Mutants of a minibinder against RsfS

The starting design is a 67-residue minibinder that lays two helices against the bacterial ribosomal silencing factor RsfS.

Target sequence: MLELVRNSLEDDKAEDIVVIELAGKSSIADYMVIASGNSNRMVSAMSDHLLRGLKAAGMKSIIAEGKDRGDWVLVDAGDVVVHLFRPEVRAFYNLEKMWGLELPESAQPFASKEA

Starting design: SALIRRLRRQNIRGAIREARRLADELQREAGPGAEGNPAFNERFGDTVVSTFQRKYSDFEAAVVRLQ

This is the structural model for those sequences.
Amino acid sequence: MLELVRNSLEDDKAEDIVVIELAGKSSIADYMVIASGNSNRMVSAMSDHLLRGLKAAGMKSIIAEGKDRGDWVLVDAGDVVVHLFRPEVRAFYNLEKMWGLELPESAQPFASKEA
Amino acid sequence: SALIRRLRRQNIRGAIREARRLADELQREAGPGAEGNPAFNERFGDTVVSTFQRKYSDFEAAVVRLQ
């Protein structure tokens, strides 16, 4: 499942894909995946492609939240929870920090344009 | 169990819905152009993280209670 999620996001050219292993941190899921899309349209499209790929692999009860706005979309695949963001929205939320992970100083909230 | 899986789904969906609702309210109160205000950006981020932490904590507590 995790590899299916990663492959789908990589195929869509998602940026800064981060995989957080939640074993020992939370029982909510096995993995949290966080990735960025350059536009609201791209974020929504990535979520649609991911939902389609998971359903084709036999997953049931897959839910997406936030596709209408496209600045932050949650895809709940059970063992894997995926958050798709616009880059500036991702920097504001900083969900990596809630799991005890610190962003490097080079991962500045306002410096995402240096790519 | 089916009950734990249902509570999990409710907490995950509830976290993003509540975080969006509260963030939208902060944006309404702050008005146009608030995105450049450091105090607003800090409150926006704190609202989202706090909502997720609370929802996940509630789920963990429910799992312990059901064991």

Helix 1 crosses the target's strands, setting isoleucines against target Leu74 and arginines beside target Glu65, Asp71 and Asp76. Helix 2 runs from target Phe92 and Tyr93, past Met98 and Trp99, to the loop at Ser26 to Ile28. Every structure and binding outcome here is computed, and none is measured.

1. Arg17Met replaces a helix 1 arginine that forms a salt bridge with target Glu65. The mutant is expected to be a weaker binder, and the starting design remains the baseline. No reliable pose emerges, so the contacts cannot say whether losing arginine or adding methionine is responsible.

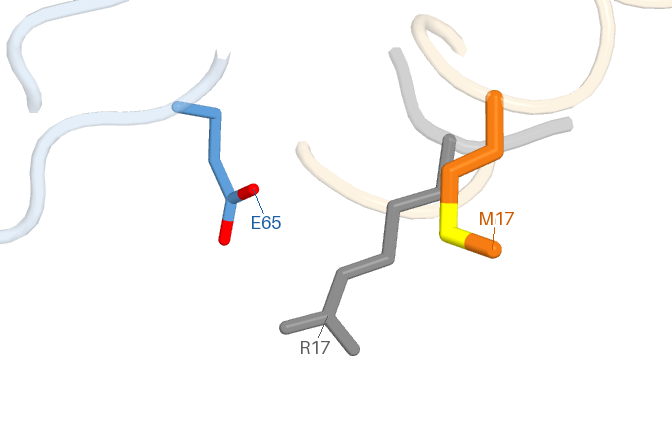
Arg17Met beside target Glu65, with the old side chain gray, the new one orange and target residues blue. Only one of the repeated predictions is pictured each time, with dashes for its possible hydrogen bonds; the text goes by what most predictions agree on, which may be fewer bonds.

2. Phe52Pro changes a helix 2 ring that rests against target Trp72, His83 and Met98. The modelled interface deteriorates, so Phe52 stays. The mutant's placement is uncertain, but proline probably both vacates a hydrophobic patch and disrupts the helix.

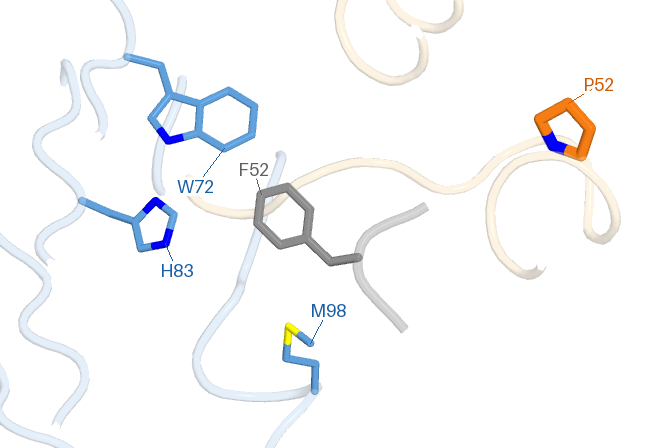
Phe52Pro, laid onto the baseline's pose, with target Trp72, His83 and Met98.

3. Arg20Ala comes with Phe59Tyr. Binder Arg20 pairs with target Asp71 and both lies against Trp72 and hydrogen-bonds to its backbone, near the like-charged Arg69; binder Phe59 touches target Ile28. Weaker binding is expected, and neither mutation is kept. The complex cannot be modelled with confidence. Stripping away the arginine's interactions is a plausible cause, though the tyrosine may contribute.

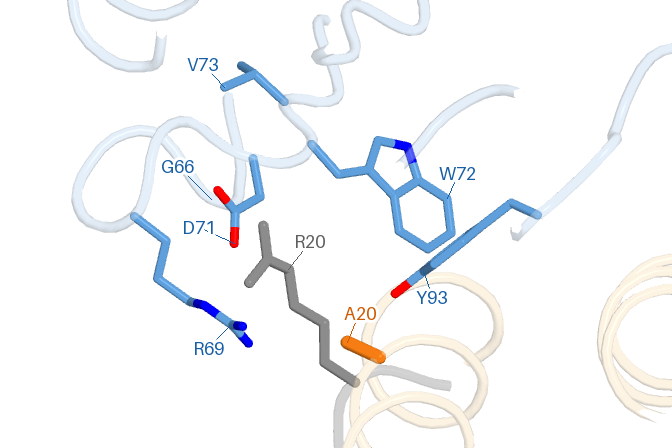
Arg20Ala with target Arg69, Asp71 and Trp72.

4. Gly45Ser adds a side chain where helix 2 only grazes target Phe92. The modelled interface improves, making this the baseline. Ser45 hydrogen-bonds to target Lys97, which binder Val49 now also touches. The added bond probably helps, as may serine's greater tendency than glycine to form a helix.

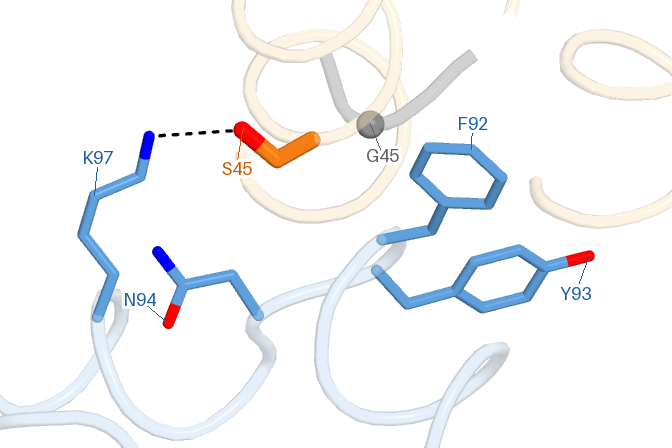
Gly45Ser with target Phe92, Tyr93 and Lys97.

5. Ile16Phe is paired with Glu60Asp. Binder Ile16 sits against target Glu65, Trp72 and Leu74, while binder Glu60 hydrogen-bonds to target Ser26 and Ser27. This mutant is expected to be a stronger binder, and both mutations carry forward. Phe16 additionally reaches target Gly66 and Asp60 keeps the serine bonds, although binder Arg9 loses its links to target Ser61 and Asp76. The ring may cover the strands more fully, but neither mutation is tested alone.

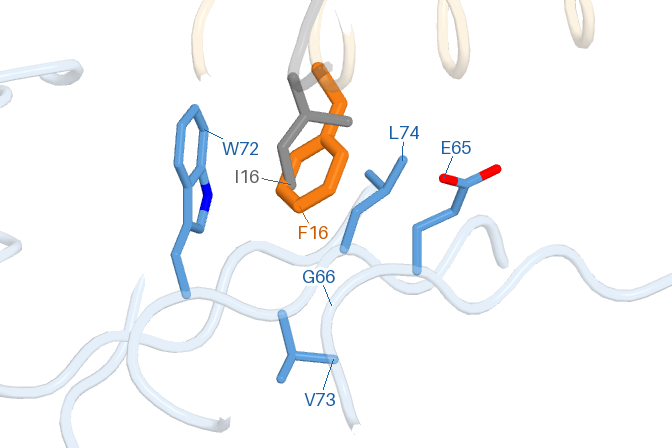
Ile16Phe with target Glu65, Gly66, Trp72 and Leu74.

6. Phe40Ile alters a helix 2 residue that leans on target Phe92. Predicted binding is about the same, and the baseline stands. Ile40 makes no consistent target contact, while binder Ser45 gains a backbone-to-backbone hydrogen bond with target Phe92. The ring contact seems either dispensable or offset by that bond.

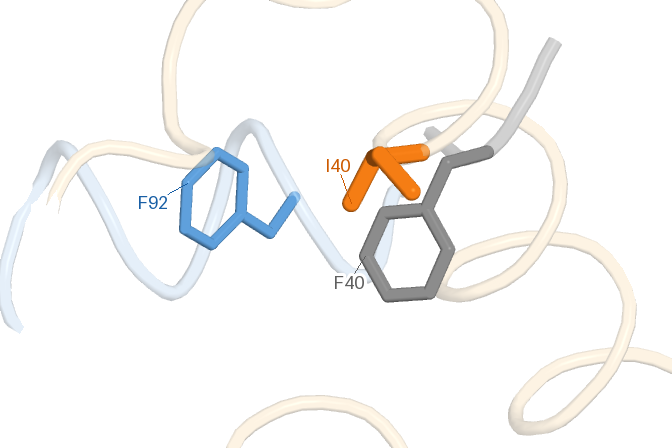
Phe40Ile beside target Phe92.

7. Tyr56Leu swaps out a helix 2 ring nestled among target Ile28, Met32, Met98 and Trp99. The modelled interface deteriorates, and tyrosine is retained. Leucine reaches Ile28 and Trp99 but neither methionine, which suggests it is too small to fill this hydrophobic site.

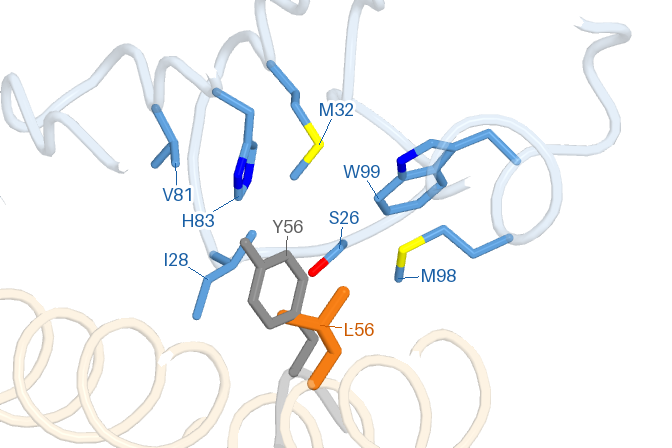
Tyr56Leu among target Ile28, Met32, Met98 and Trp99.

8. Asn41Trp enlarges a helix 2 residue in contact with target Phe92. The modelled interface is essentially unchanged, so the mutation is left out. Tryptophan also touches target Ala91, but the extra bulk apparently offers little here.

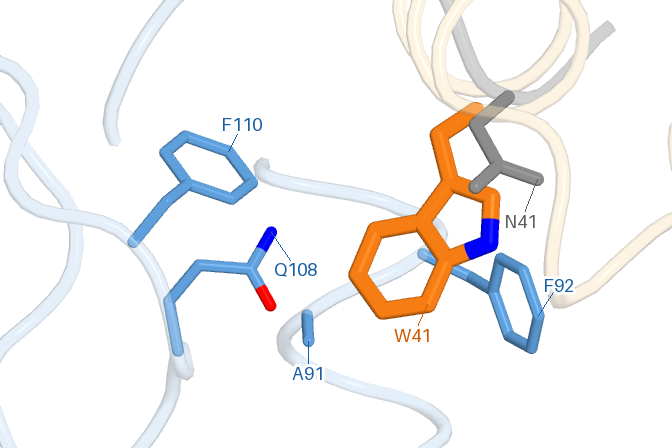
Asn41Trp with target Ala91, Phe92 and Phe110.

9. Phe44Val shrinks a helix 2 side chain lying against target Phe92 and Tyr93. A stronger binder is expected, and Val44 joins the baseline. Valine still touches both residues, and binder Ser45 gains a hydrogen bond to the target's Tyr93 backbone. The smaller side chain may let the helix settle more comfortably.

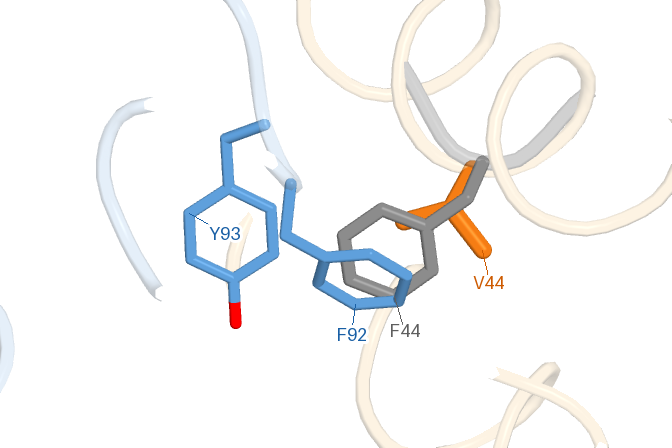
Phe44Val against target Phe92 and Tyr93.

10. Ile12Arg puts a charge where helix 1 meets target Ile28, Leu74, Asp76 and Val81. The modelled interface deteriorates sharply, and Ile12 stays. Arginine forms a salt bridge with target Asp76 and hydrogen bonds to the backbone of Ile28 and Gly78, but loses Leu74. These polar gains probably cannot repay the cost of burying a charge in a mostly nonpolar site.

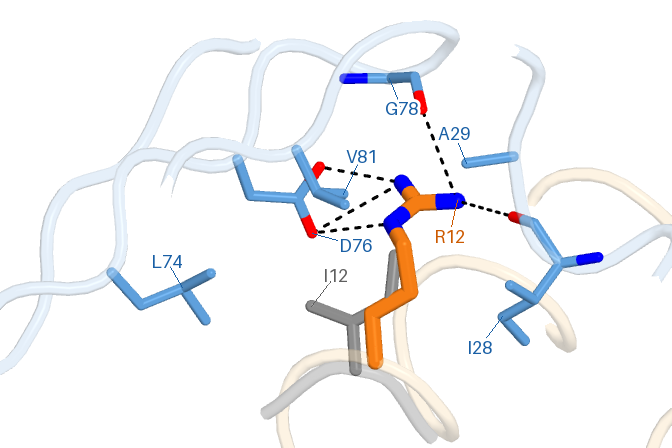
Ile12Arg with target Ile28, Leu74, Asp76 and Val81.

11. Gln27Arg accompanies Tyr56Phe. Binder Gln27 touches target Phe92, and binder Tyr56 occupies the site around target Met32 and Trp99. The pair is expected to make a weaker binder and is dropped. Phe56 keeps the tyrosine's packing partners, while Arg27 hydrogen-bonds to target Tyr93 but approaches target Arg69. Charge repulsion, the missing hydroxyl or both could be responsible.

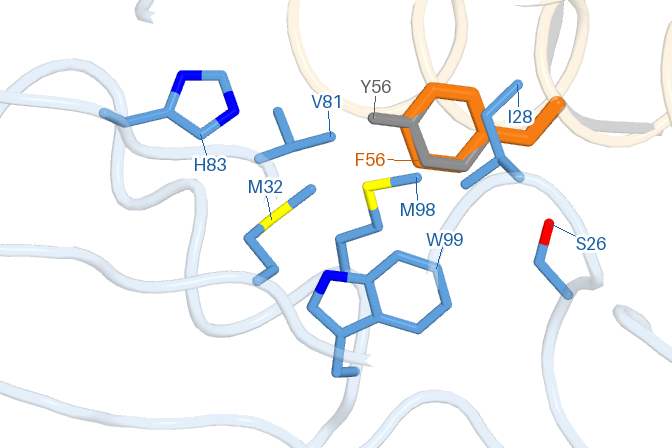
Tyr56Phe among target Ile28, Met32, Met98 and Trp99.

12. Asn41Arg returns to the asparagine beside target Phe92. The modelled interface improves, and Arg41 enters the baseline. It touches target Phe110 as well as Phe92, although binder Ser45 loses its bond to target Tyr93. A flexible, positively charged side chain may suit these aromatic rings better than the rigid tryptophan does.

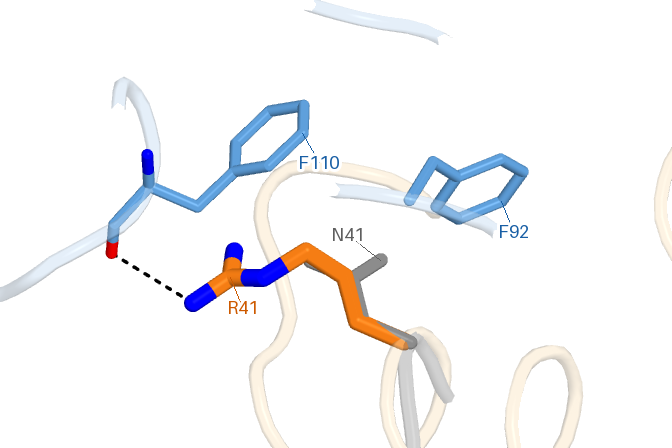
Asn41Arg with target Phe92 and Phe110.

13. Arg13Ile and Phe16Tyr change neighbouring turns of helix 1. Arg13 touches target Ile63 and forms a salt bridge with Glu65; Phe16 covers target Glu65, Gly66, Trp72 and Leu74. The mutant is expected to be a stronger binder and becomes the baseline. Ile13 preserves the packing without the charge, Tyr16 hydrogen-bonds to the target backbone at Glu65 and Trp72, and binder Arg9 re-engages target Ser61 and Asp76. The hydroxyl plausibly anchors the ring, though either mutation could supply the gain.

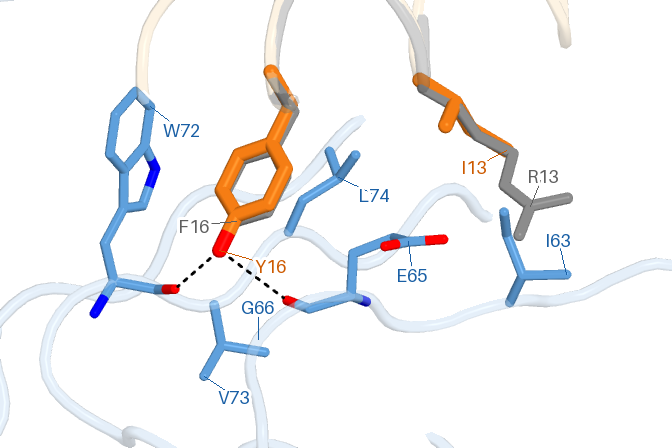
Arg13Ile and Phe16Tyr with target Ile63, Glu65, Trp72 and Leu74.

14. Arg17Gly removes the side chain that pairs with target Glu65. Expected binding hardly changes, and the baseline keeps arginine. Glycine has no lasting target contact, so the salt bridge appears dispensable here, and its loss alone is an unlikely explanation for Arg17Met.

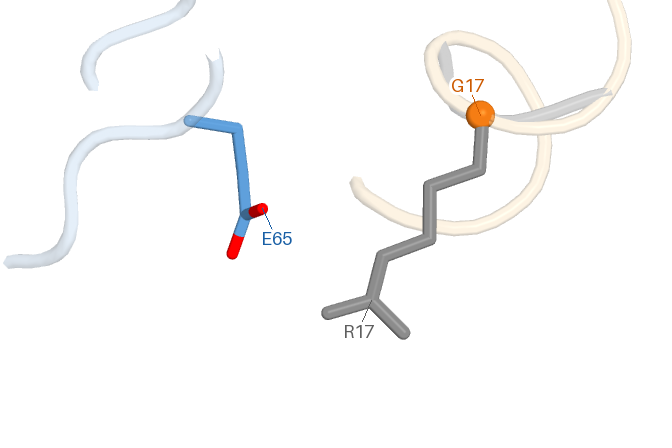
Arg17Gly beside target Glu65.

15. Asp24Asn is combined with Tyr56Arg. Binder Asp24 forms a salt bridge with target Arg69, and binder Tyr56 contacts target Ile28, Met32, Met98 and Trp99. A much weaker binder is expected, so both are set aside. Asn24 only brushes the target, Arg56 touches just target Ser26 and Trp99, and binder Asp60 lets go of Ser26. Lost hydrophobic packing would fit the Tyr56Leu result, but the broken salt bridge may also matter.

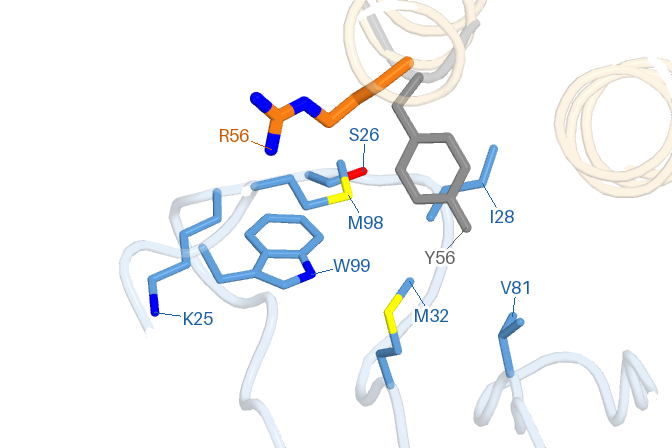
Tyr56Arg with target Ser26, Ile28, Met32, Met98 and Trp99.

16. Arg8Asn and Ile12Ser both shorten helix 1 side chains. Arg8 pairs with target Asp76 and bonds to the backbone of Ile28 and Gly78; Ile12 lies among target Ile28, Leu74, Asp76 and Val81. The modelled interface deteriorates severely, leaving the baseline in place. Asn8 retains only Ile28, Ser12 trades its nonpolar partners for a hydrogen bond to Asp76, and binder Arg9 loses its salt bridge. The combined loss of packing and charge pairing is the likely cause.

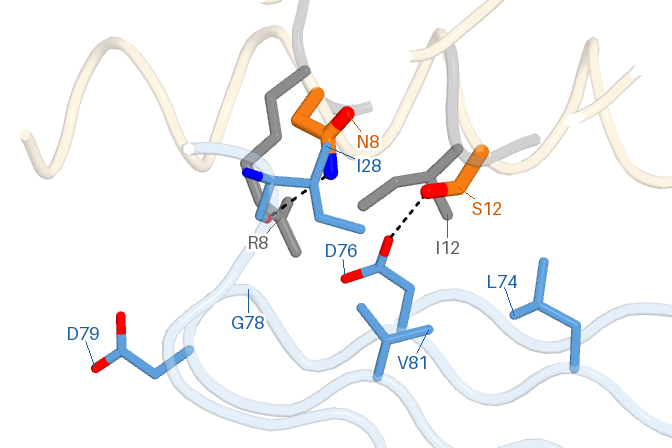
Arg8Asn and Ile12Ser with target Ile28, Leu74, Asp76, Gly78 and Val81.

The best design is mutant 13, which is expected to be a far stronger binder than the starting design. It carries Arg13Ile, Ile16Tyr, Asn41Arg, Phe44Val, Gly45Ser and Glu60Asp.

Final design: SALIRRLRRQNIIGAYREARRLADELQREAGPGAEGNPAFRERVSDTVVSTFQRKYSDFDAAVVRLQ

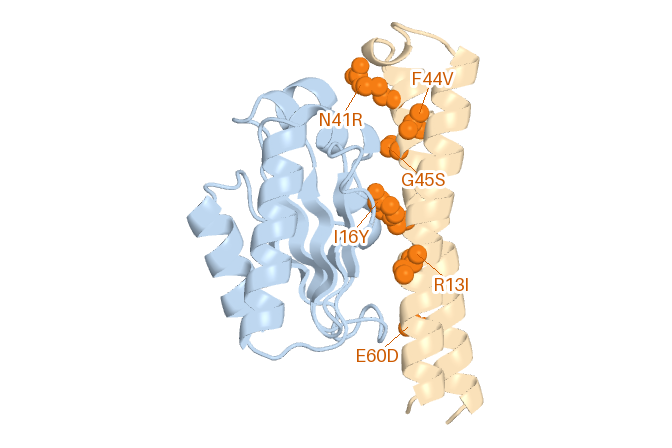
The final complex, with the target pale blue, the binder pale orange and side chains that differ from the start as orange spheres.

On helix 1, the predictions favor nonpolar Ile12 against target Ile28, Leu74 and Val81, with Arg8 and Arg9 pairing with target Asp76. They favor Ile13 together with Tyr16, whose ring covers the target's strands while bonding to their backbone. Binder Arg20 and Asp24 complement target Asp71 and Arg69, though each is tested only in a double mutant.

On helix 2, they favor aromatic Phe52 and Tyr56 on the hydrophobic surface around target Met98, compact Val44 and long, cationic Arg41 beside target Phe92, and hydrogen-bonding side chains at 45 and 60 for target Lys97 and the Ser26 loop. They argue against proline at 52, leucine at 56, and charged or small polar residues in the hydrophobic sites, even when these add hydrogen bonds.